# Reading a nanobody interface on mouse Fgd5

The starting design was a 123-residue nanobody set against a mostly helical surface of mouse FYVE, RhoGEF and PH domain-containing protein 5 (Fgd5). All structures and binding outcomes here were computed, and none was measured.

Target sequence: RALVIAQELLSSEKAYVQMLQHLSLDFHGAVLRALENVEQEGREPLAQEELRQGLRELPAICDLHQGILESLEQRLGDCGEGQPQVADIFLAREQEFEHHAAHILQFDRYLGLLAESCLLSPRLATTVREFEQSSQGGGQSMKHRMLRVVQRLFQYQVLLTDYLNNLCPDSAEYDNTQSALTLISKVTDRANES

Starting nanobody: QLQLVETGGGLVKPGGSLRLSCVVSGFTFSRYWMAWVRQAPGKELEWVSSISSGGSYTYYEDSVKGRFTISTDNAKNTLYLQMSSLKPEDTAVYYCARESIYDRPLDEYFDHWGQGTQVTVSS

Structure prediction before any mutation:
């Protein structure tokens, strides 16, 4: 049923935002501080500058998904009297979503840059290892955590497809959900072409 | 009803190659991320590689990057892991796993597993 799937979208978005907050507040700050020490000691390698730029996107990505989560909570909190309407939440954020999705899909490249930077900086390598071991989600490698960042875009495709299949084809929500799927598919297909 | 069946394991010398296969049934294969996960003797499970739904994006743990290749054949509902330049450290049971479509606690990241196939890299 459509409402059950919308509730799964909400609950999984909560989990995703919590994971993003952990990465954005704890890891991102620790890595940037470690990179700052390298800059003070001399020349910053090009790989570290590109890594720094990629990490600055994490707070913005977290803000995007926090907004999505807040909208989902409002819509589904009000829904006890009607059919869910959540597809426009994604459509309202089309430009922001397209921008940040491009960076999300490049996380494998950022993980490679992190690995190279750790070879050049024992301080950075220690910081990353300590973060991997210190969190309550601990034991999970940084690559595995970052992979979860990317996976969300594909999870949306599955969730929204299942949602669409449980909507009345004549409804506005059906049409909006088709448009949201087109948006997400366009983003994932475009990044695939590069 | 839902099944993941691995084949292709065996004994191989260092520097050698193997190709693992995982035939799946009971779900729409191309809608899910699929993964290979391994467990060396006395060690914890270690994620090896993932492939996105549709097959467009592949990801590898650093220790296997450049040596292993994950791929799919959607017409045959089969996941592959091509392993080359094998090292004794690659000795493990290799599992095919389906990744959950919902974000989960870490211990629920994979919702279905195969039985595993043994890979032994030894002189």
């Amino acid at each position: 049923r459509a409402l059950v799937i919308a509730q799964e979208l909400l609950s999984s978005e909560k989990a995703y935002v919590q994971m993003l907050q952990h990465l954005s507040l704890d890891f991102h700050g620790a890595v940037l501080r470690a990179l700052e020490n390298v800059e003070q000691e001399g020349r910053e390698p090009l790989a570290q500058e590109e890594l720094r730029q990629g990490l600055r996107e994490l707070p913005a990505i977290c803000d995007l998904h926090q907004g999505i989560l807040e909208s989902l909570e409002q819509r589904l909190g009000d829904c006890g009297e009607g059919q869910p309407q959540v597809a426009d939440i994604f459509l309202a954020r089309e430009q922001e979503f397209e921008h940040h999705a491009a960076h999300i899909l490049q996380f494998d490249r950022y993980l490679g840059l992190l690995a190279e930077s750790c070879l050049l900086s024992p301080r950075l390598a220690t910081t990353v290892r300590e973060f991997e071991q210190s969190s309550q989600g601990g034991g999970q490698s940084m690559k595995h955590r970052m992979l979860r960042v990317v996976q969300r875009l594909f999870q949306y495709q599955v969730l929204l497809t299942d949602y669409l299949n449980n909507l009345c084809p004549d409804s506005a929500e059906y049409d909006n959900t088709q448009s949201a799927l087109t948006l997400i598919s366009k983003v994932t297909d475009r990044a695939n072409e590069s | 009803q839902l099944q993941l069946v691995e084949t292709g394991g065996g004994l191989v010398k260092p520097g050698g190659s193997l190709r693992l296969s995982c035939v799946v049934s009971g779900f729409t294969f191309s809608r899910y991320w699929m993964a290979w996960v391994r467990q060396a003797p006395g060690k914890e499970l270690e994620w090896v590689s993932s492939i996105s739904s549709g097959g467009s994006y592949t990801y590898y743990e650093d220790s296997v990057k450049g040596r292993f290749t994950i791929s799919t054949d959607n017409a045959k509902n089969t996941l592959y892991l091509q392993m080359s330049s094998l090292k004794p450290e690659d000795t493990a049971v290799y599992y095919c796993a389906r990744e959950s479509i919902y974000d989960r606690p870490l211990d629920e990241y994979f919702d279905h597993w195969g039985q595993g196939t043994q890979v032994t890299v030894s002189s």

Residues are numbered sequentially along each chain, not by an antibody scheme. In the binder's first recognition loop, CDR1, Trp33 lay against target Val150, Gln151 and Phe154. In CDR2, Tyr57 reached target Phe154, Ala191 and Asn192. CDR3 spread from target Gln140 to Leu159 and across to Glu8. The framework contributed too: Trp47 rested on target Lys143 and Leu147, and Asp62 formed a salt bridge with that lysine.

## The CDR3 loop

The first candidate put threonine in place of Pro105 and proline in place of Asp107, neither of which had a steady target contact. Compared with the starting design, it was predicted to preserve affinity, and it was not kept. Thr105 met target Gln136 while Pro107 stayed unengaged, so the added contact apparently brought little net benefit.

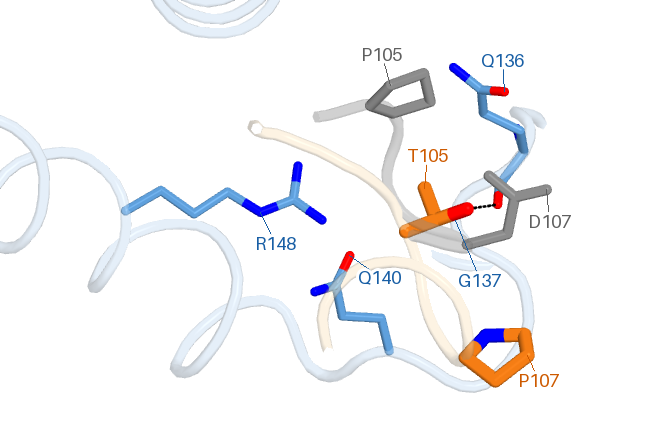
Threonine in place of Pro105 and proline in place of Asp107 near target Gln136 and Arg148, with the old binder laid onto the new pose, old side chains gray, new ones orange and target residues blue. Only one of the repeated predictions is pictured each time, with dashes for its possible hydrogen bonds; the text goes by what most predictions agree on, which may be fewer bonds.

Next came valine in place of Ile101, which had rested on target Val158. Predicted binding improved greatly, and this became the working design, the base for further substitutions. Val101 nestled against target Gln155, Val158 and Leu159. Binder Glu99 gained a hydrogen bond to target His144, while binder Tyr109 lost one to target Gln151. Valine is branched and hydrophobic like isoleucine but one carbon smaller, which may have let the loop settle more closely against the helix.

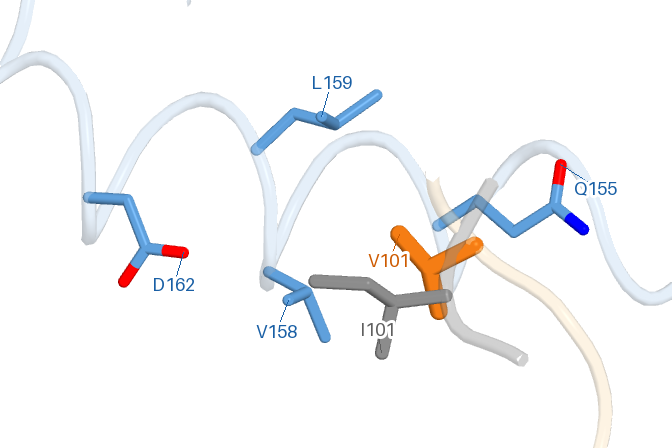
Valine in place of Ile101, beside target Gln155, Val158, Leu159 and Asp162.

## Binder position 101 and the surrounding loops

The third candidate had serine in place of Gly54, isoleucine in place of Val101 and threonine in place of Pro105. Of the old residues, only Val101 had steady contacts, on the target's Gln155, Val158 and Leu159 patch. The combination seemed to hurt modelled binding and was dropped. Ile101 missed target Leu159, Ser54 and Thr105 found no lasting partner, and binder Tyr32 slipped off target Val158. Isoleucine was the likeliest cause, given its earlier direct comparison with valine.

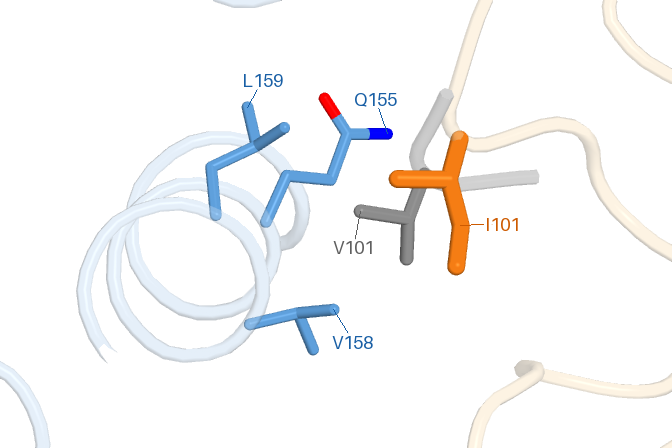
Isoleucine in place of Val101, beside target Gln155, Val158 and Leu159.

Another candidate combined tyrosine in place of Ser53 with isoleucine in place of Val101 and threonine in place of Pro105. Ser53 had grazed target Phe154 and Gln157. Compared with the working design, the set was predicted to reduce affinity and was discarded. Tyr53 made no steady contact despite its size, and Ile101 again missed target Leu159, so the added bulk apparently bought no useful packing.

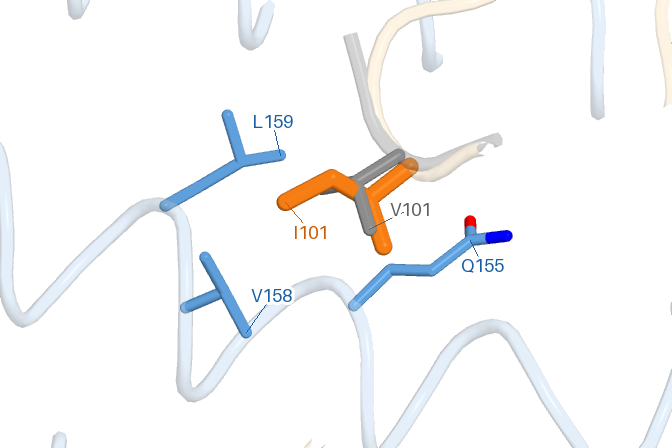
Target Gln155, Val158 and Leu159 around isoleucine in place of binder Val101.

Lysine in place of Arg104, which had no steady contact in the working design, was then tried with the same Ile101 and Thr105 substitutions. Binding was tentatively predicted to fall, and the working design stood. Lys104 only brushed target Ser11 and Ala15, while Ile101 skimmed target Arg152 and Gln155. Lysine conserved the positive charge, so loosened packing around the isoleucine seemed the more plausible explanation.

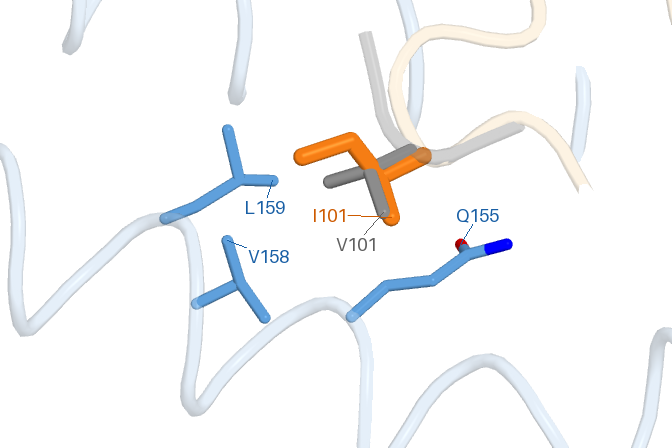
Isoleucine in place of Val101, with target Gln155, Val158 and Leu159.

The Ile101 and Thr105 pair was next joined by lysine in place of Arg31. That arginine had formed a salt bridge with target Asp162 and a hydrogen bond to the backbone of target Val158. The change appeared to harm predicted binding and was set aside. Lys31 kept the salt bridge and touched Val158 without the hydrogen bond, while Ile101 held only target Gln155. Either loss could have contributed.

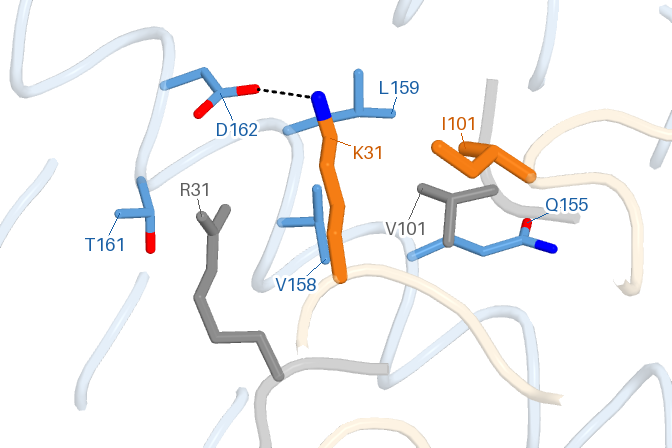
Lysine in place of Arg31 and isoleucine in place of Val101, near target Gln155, Val158 and Asp162.

Histidine in place of Tyr57 was also combined with Ile101 and Thr105. In the working design, Tyr57 had leaned on target Leu105 and Phe154 and hydrogen-bonded to the backbone of target Thr188. This candidate was predicted to preserve affinity and was not adopted. His57 lightly touched target Ala191 and Asn192, and Ile101 still missed target Leu159. Histidine may have offset a cost of isoleucine, though its sparse contacts did not explain how.

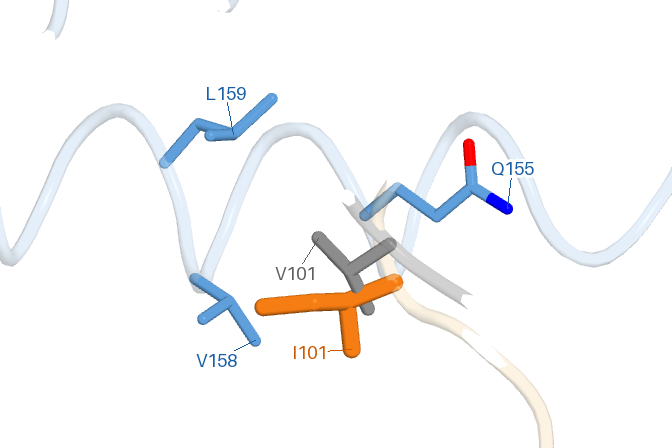
Isoleucine in place of binder Val101, shown with target Gln155, Val158 and Leu159.

## CDR3 and the target's N-terminal helix

The next candidate put methionine in place of Asp103, serine in place of Pro105, glutamate in place of Leu106 and histidine in place of Asp107. In the working design, Asp103 and Pro105 had no steady partners, Leu106 lay on target Ala15, and Asp107 grazed target Gln136. Computed binding improved, and all four substitutions were carried forward.

Met103 settled against target Ser12 and Tyr16, and Ser105 brushed target Ala15. Glu106 lay along target Gln18 and Met19, hydrogen-bonding to the latter's backbone and to target His22, while His107 rested on target Gln136. Binder Arg104 also gained a salt bridge with target Glu8. A flexible hydrophobic side chain and a long hydrogen-bond acceptor probably suited this helix, although no substitution could be credited alone.

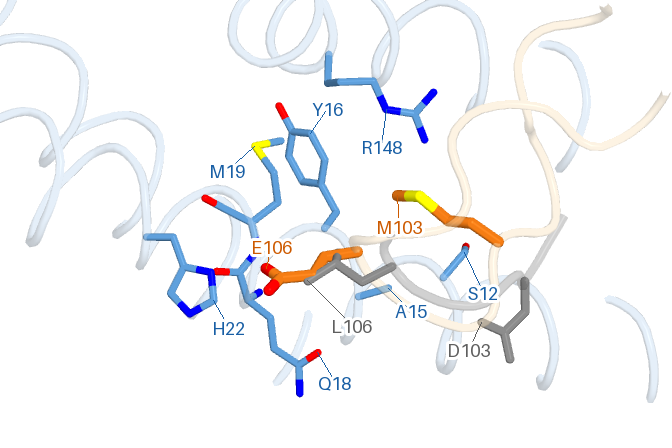
Methionine in place of Asp103 and glutamate in place of Leu106, beside target Ser12, Tyr16, Gln18, Met19 and His22.

## CDR2 near target Phe154, and CDR3 near target Gln136

Proline in place of Ser53 was paired with isoleucine in place of Val101. The serine had skimmed target Phe154, and the valine still covered target Gln155, Val158 and Leu159. The pair seemed to hurt predicted binding and was not retained. Pro53 sat more fully on Phe154, but Ile101 lost Leu159, and binder Glu106 lost target Gln18. The pattern again suggested a poorer fit for isoleucine, without ruling out a cost from proline.

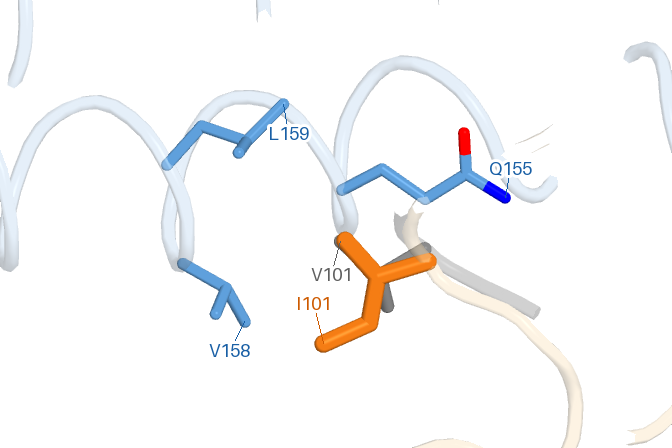
Isoleucine in place of Val101, next to target Gln155, Val158 and Leu159.

Proline in place of Ser53 then came with tyrosine in place of Lys65 and aspartate in place of His107. Framework Lys65 had sat near the like charge of target Lys143, and His107 against target Gln136. Affinity was predicted to be preserved, so the working design stayed. Pro53 again met target Phe154, Tyr65 had no steady contact, and Asp107 only grazed target Gly137. Any relief of charge repulsion may have been cancelled by lost packing.

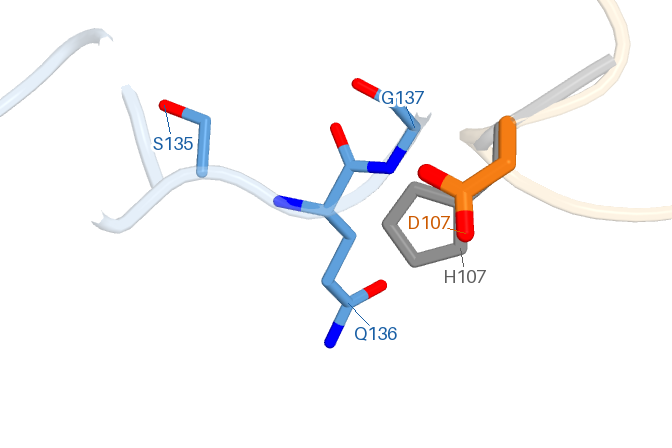
Aspartate in place of His107, near target Ser135, Gln136 and Gly137.

Another candidate put histidine in place of Tyr57, tyrosine in place of His107 and aspartate in place of Glu108. Tyr57 had contacted target Phe154, Ala191 and Asn192, His107 had touched target Gln136, and the backbone of Glu108 had hydrogen-bonded to target Arg148. Predicted binding improved slightly, making this the working design.

His57 hydrogen-bonded to the backbone of target Ala191 and lay against target Asn192, while binder Tyr107 and Asp108 kept their predecessors' contacts. New hydrogen bonds linked binder Ser56 to target Asn192 and the backbone of binder Val101 to target Ser12, though the salt bridge to target Glu8 disappeared. The small gain may have reflected a general resettling of the loops.

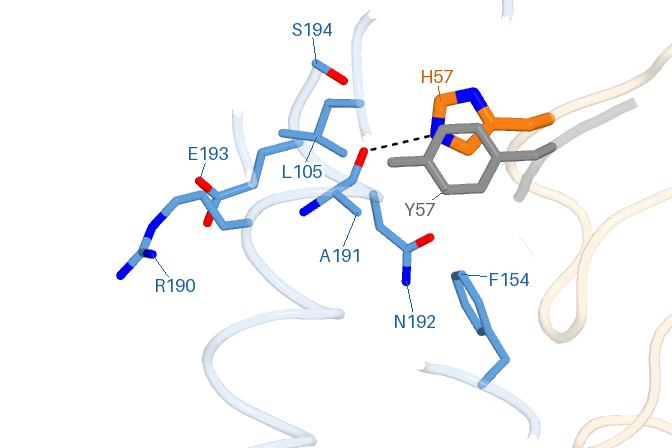
Histidine in place of Tyr57, among target Phe154, Ala191 and Asn192.

Next were proline in place of Ser53, threonine in place of Ser105 and glutamate in place of binder Asp108. The serines had brushed target Phe154 and Ala15, respectively, and the aspartate's backbone had bonded to target Arg148. The change seemed to do nothing for modelled binding and was left behind. Pro53 rested on Phe154, Thr105 still only skimmed Ala15, and Glu108 kept just a glancing contact with Arg148. Small gains and losses probably balanced.

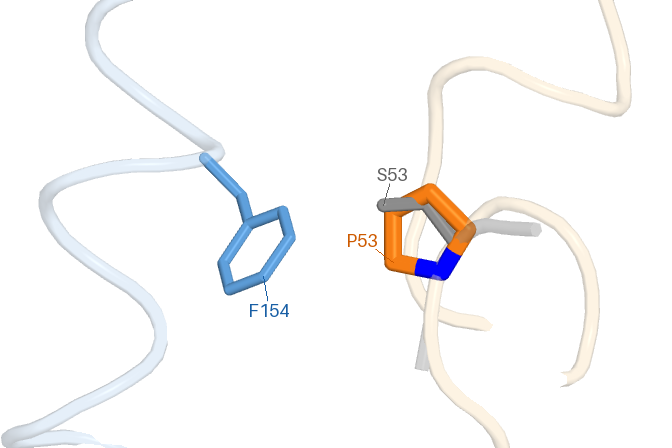
Proline in place of Ser53, beside target Phe154.

## Aromatic side chains in CDR1 and CDR3

Tryptophan was put in place of Tyr32, which had lain against target Val158. Compared with the working design, this was predicted to preserve affinity, and it was not kept. Trp32 met the same valine. Binder Arg31 gained contact with target Thr161, but CDR3 lost backbone hydrogen bonds to target Ser12. The smaller ring apparently sufficed.

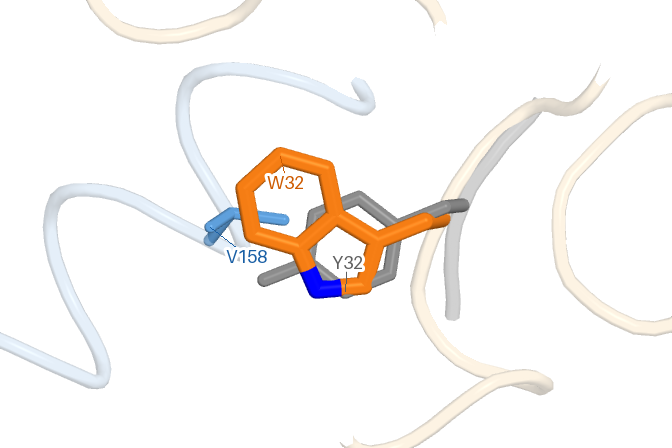
Tryptophan in place of Tyr32, beside target Val158.

Histidine was put in place of Tyr107, which had rested on target Gln136. Predicted binding was essentially unchanged, and tyrosine stayed. His107 only brushed target Ser135 and Arg145, and binder Glu106 lost its hydrogen bond to target His22. Neither that bond nor the choice of ring appeared decisive.

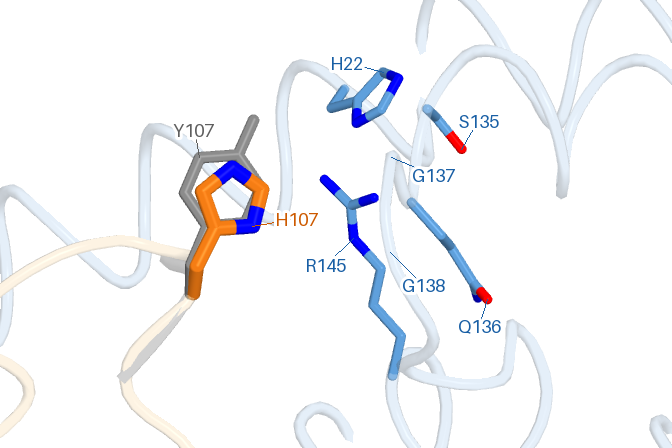
Histidine in place of Tyr107, near target His22, Ser135, Gln136 and Arg145.

## The whole interface

The best design carried His57, Val101, Met103, Ser105, Glu106, Tyr107 and Asp108, and was predicted to bind far better than the start, with a confidently modelled interface.

Final nanobody: QLQLVETGGGLVKPGGSLRLSCVVSGFTFSRYWMAWVRQAPGKELEWVSSISSGGSHTYYEDSVKGRFTISTDNAKNTLYLQMSSLKPEDTAVYYCARESVYMRSEYDYFDHWGQGTQVTVSS

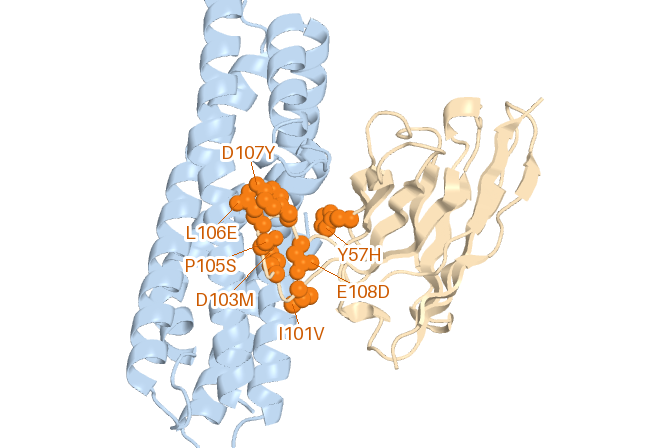
The final complex, with the target pale blue, the binder pale orange and side chains that differ from the start as orange spheres.

The predictions most clearly favored a compact hydrophobic side chain, valine, at binder position 101, against target Gln155, Val158 and Leu159. They also favored, as part of a group, hydrophobic Met103 and polar Glu106 along the target helix from Ser12 to His22. Binder Trp33, Trp47, Tyr102 and Tyr109 supplied aromatic packing, and Asp62 a negative charge beside target Lys143, although none of these was varied.

Binder position 32 accepted tyrosine or tryptophan, and positions 57 and 107 tyrosine or histidine. Extra packing at position 53 and removal of the charge at 65 brought no evident gain in the combinations tried. The main thing the predictions discouraged was isoleucine at 101, where one extra carbon consistently went with the absence of contact to target Leu159.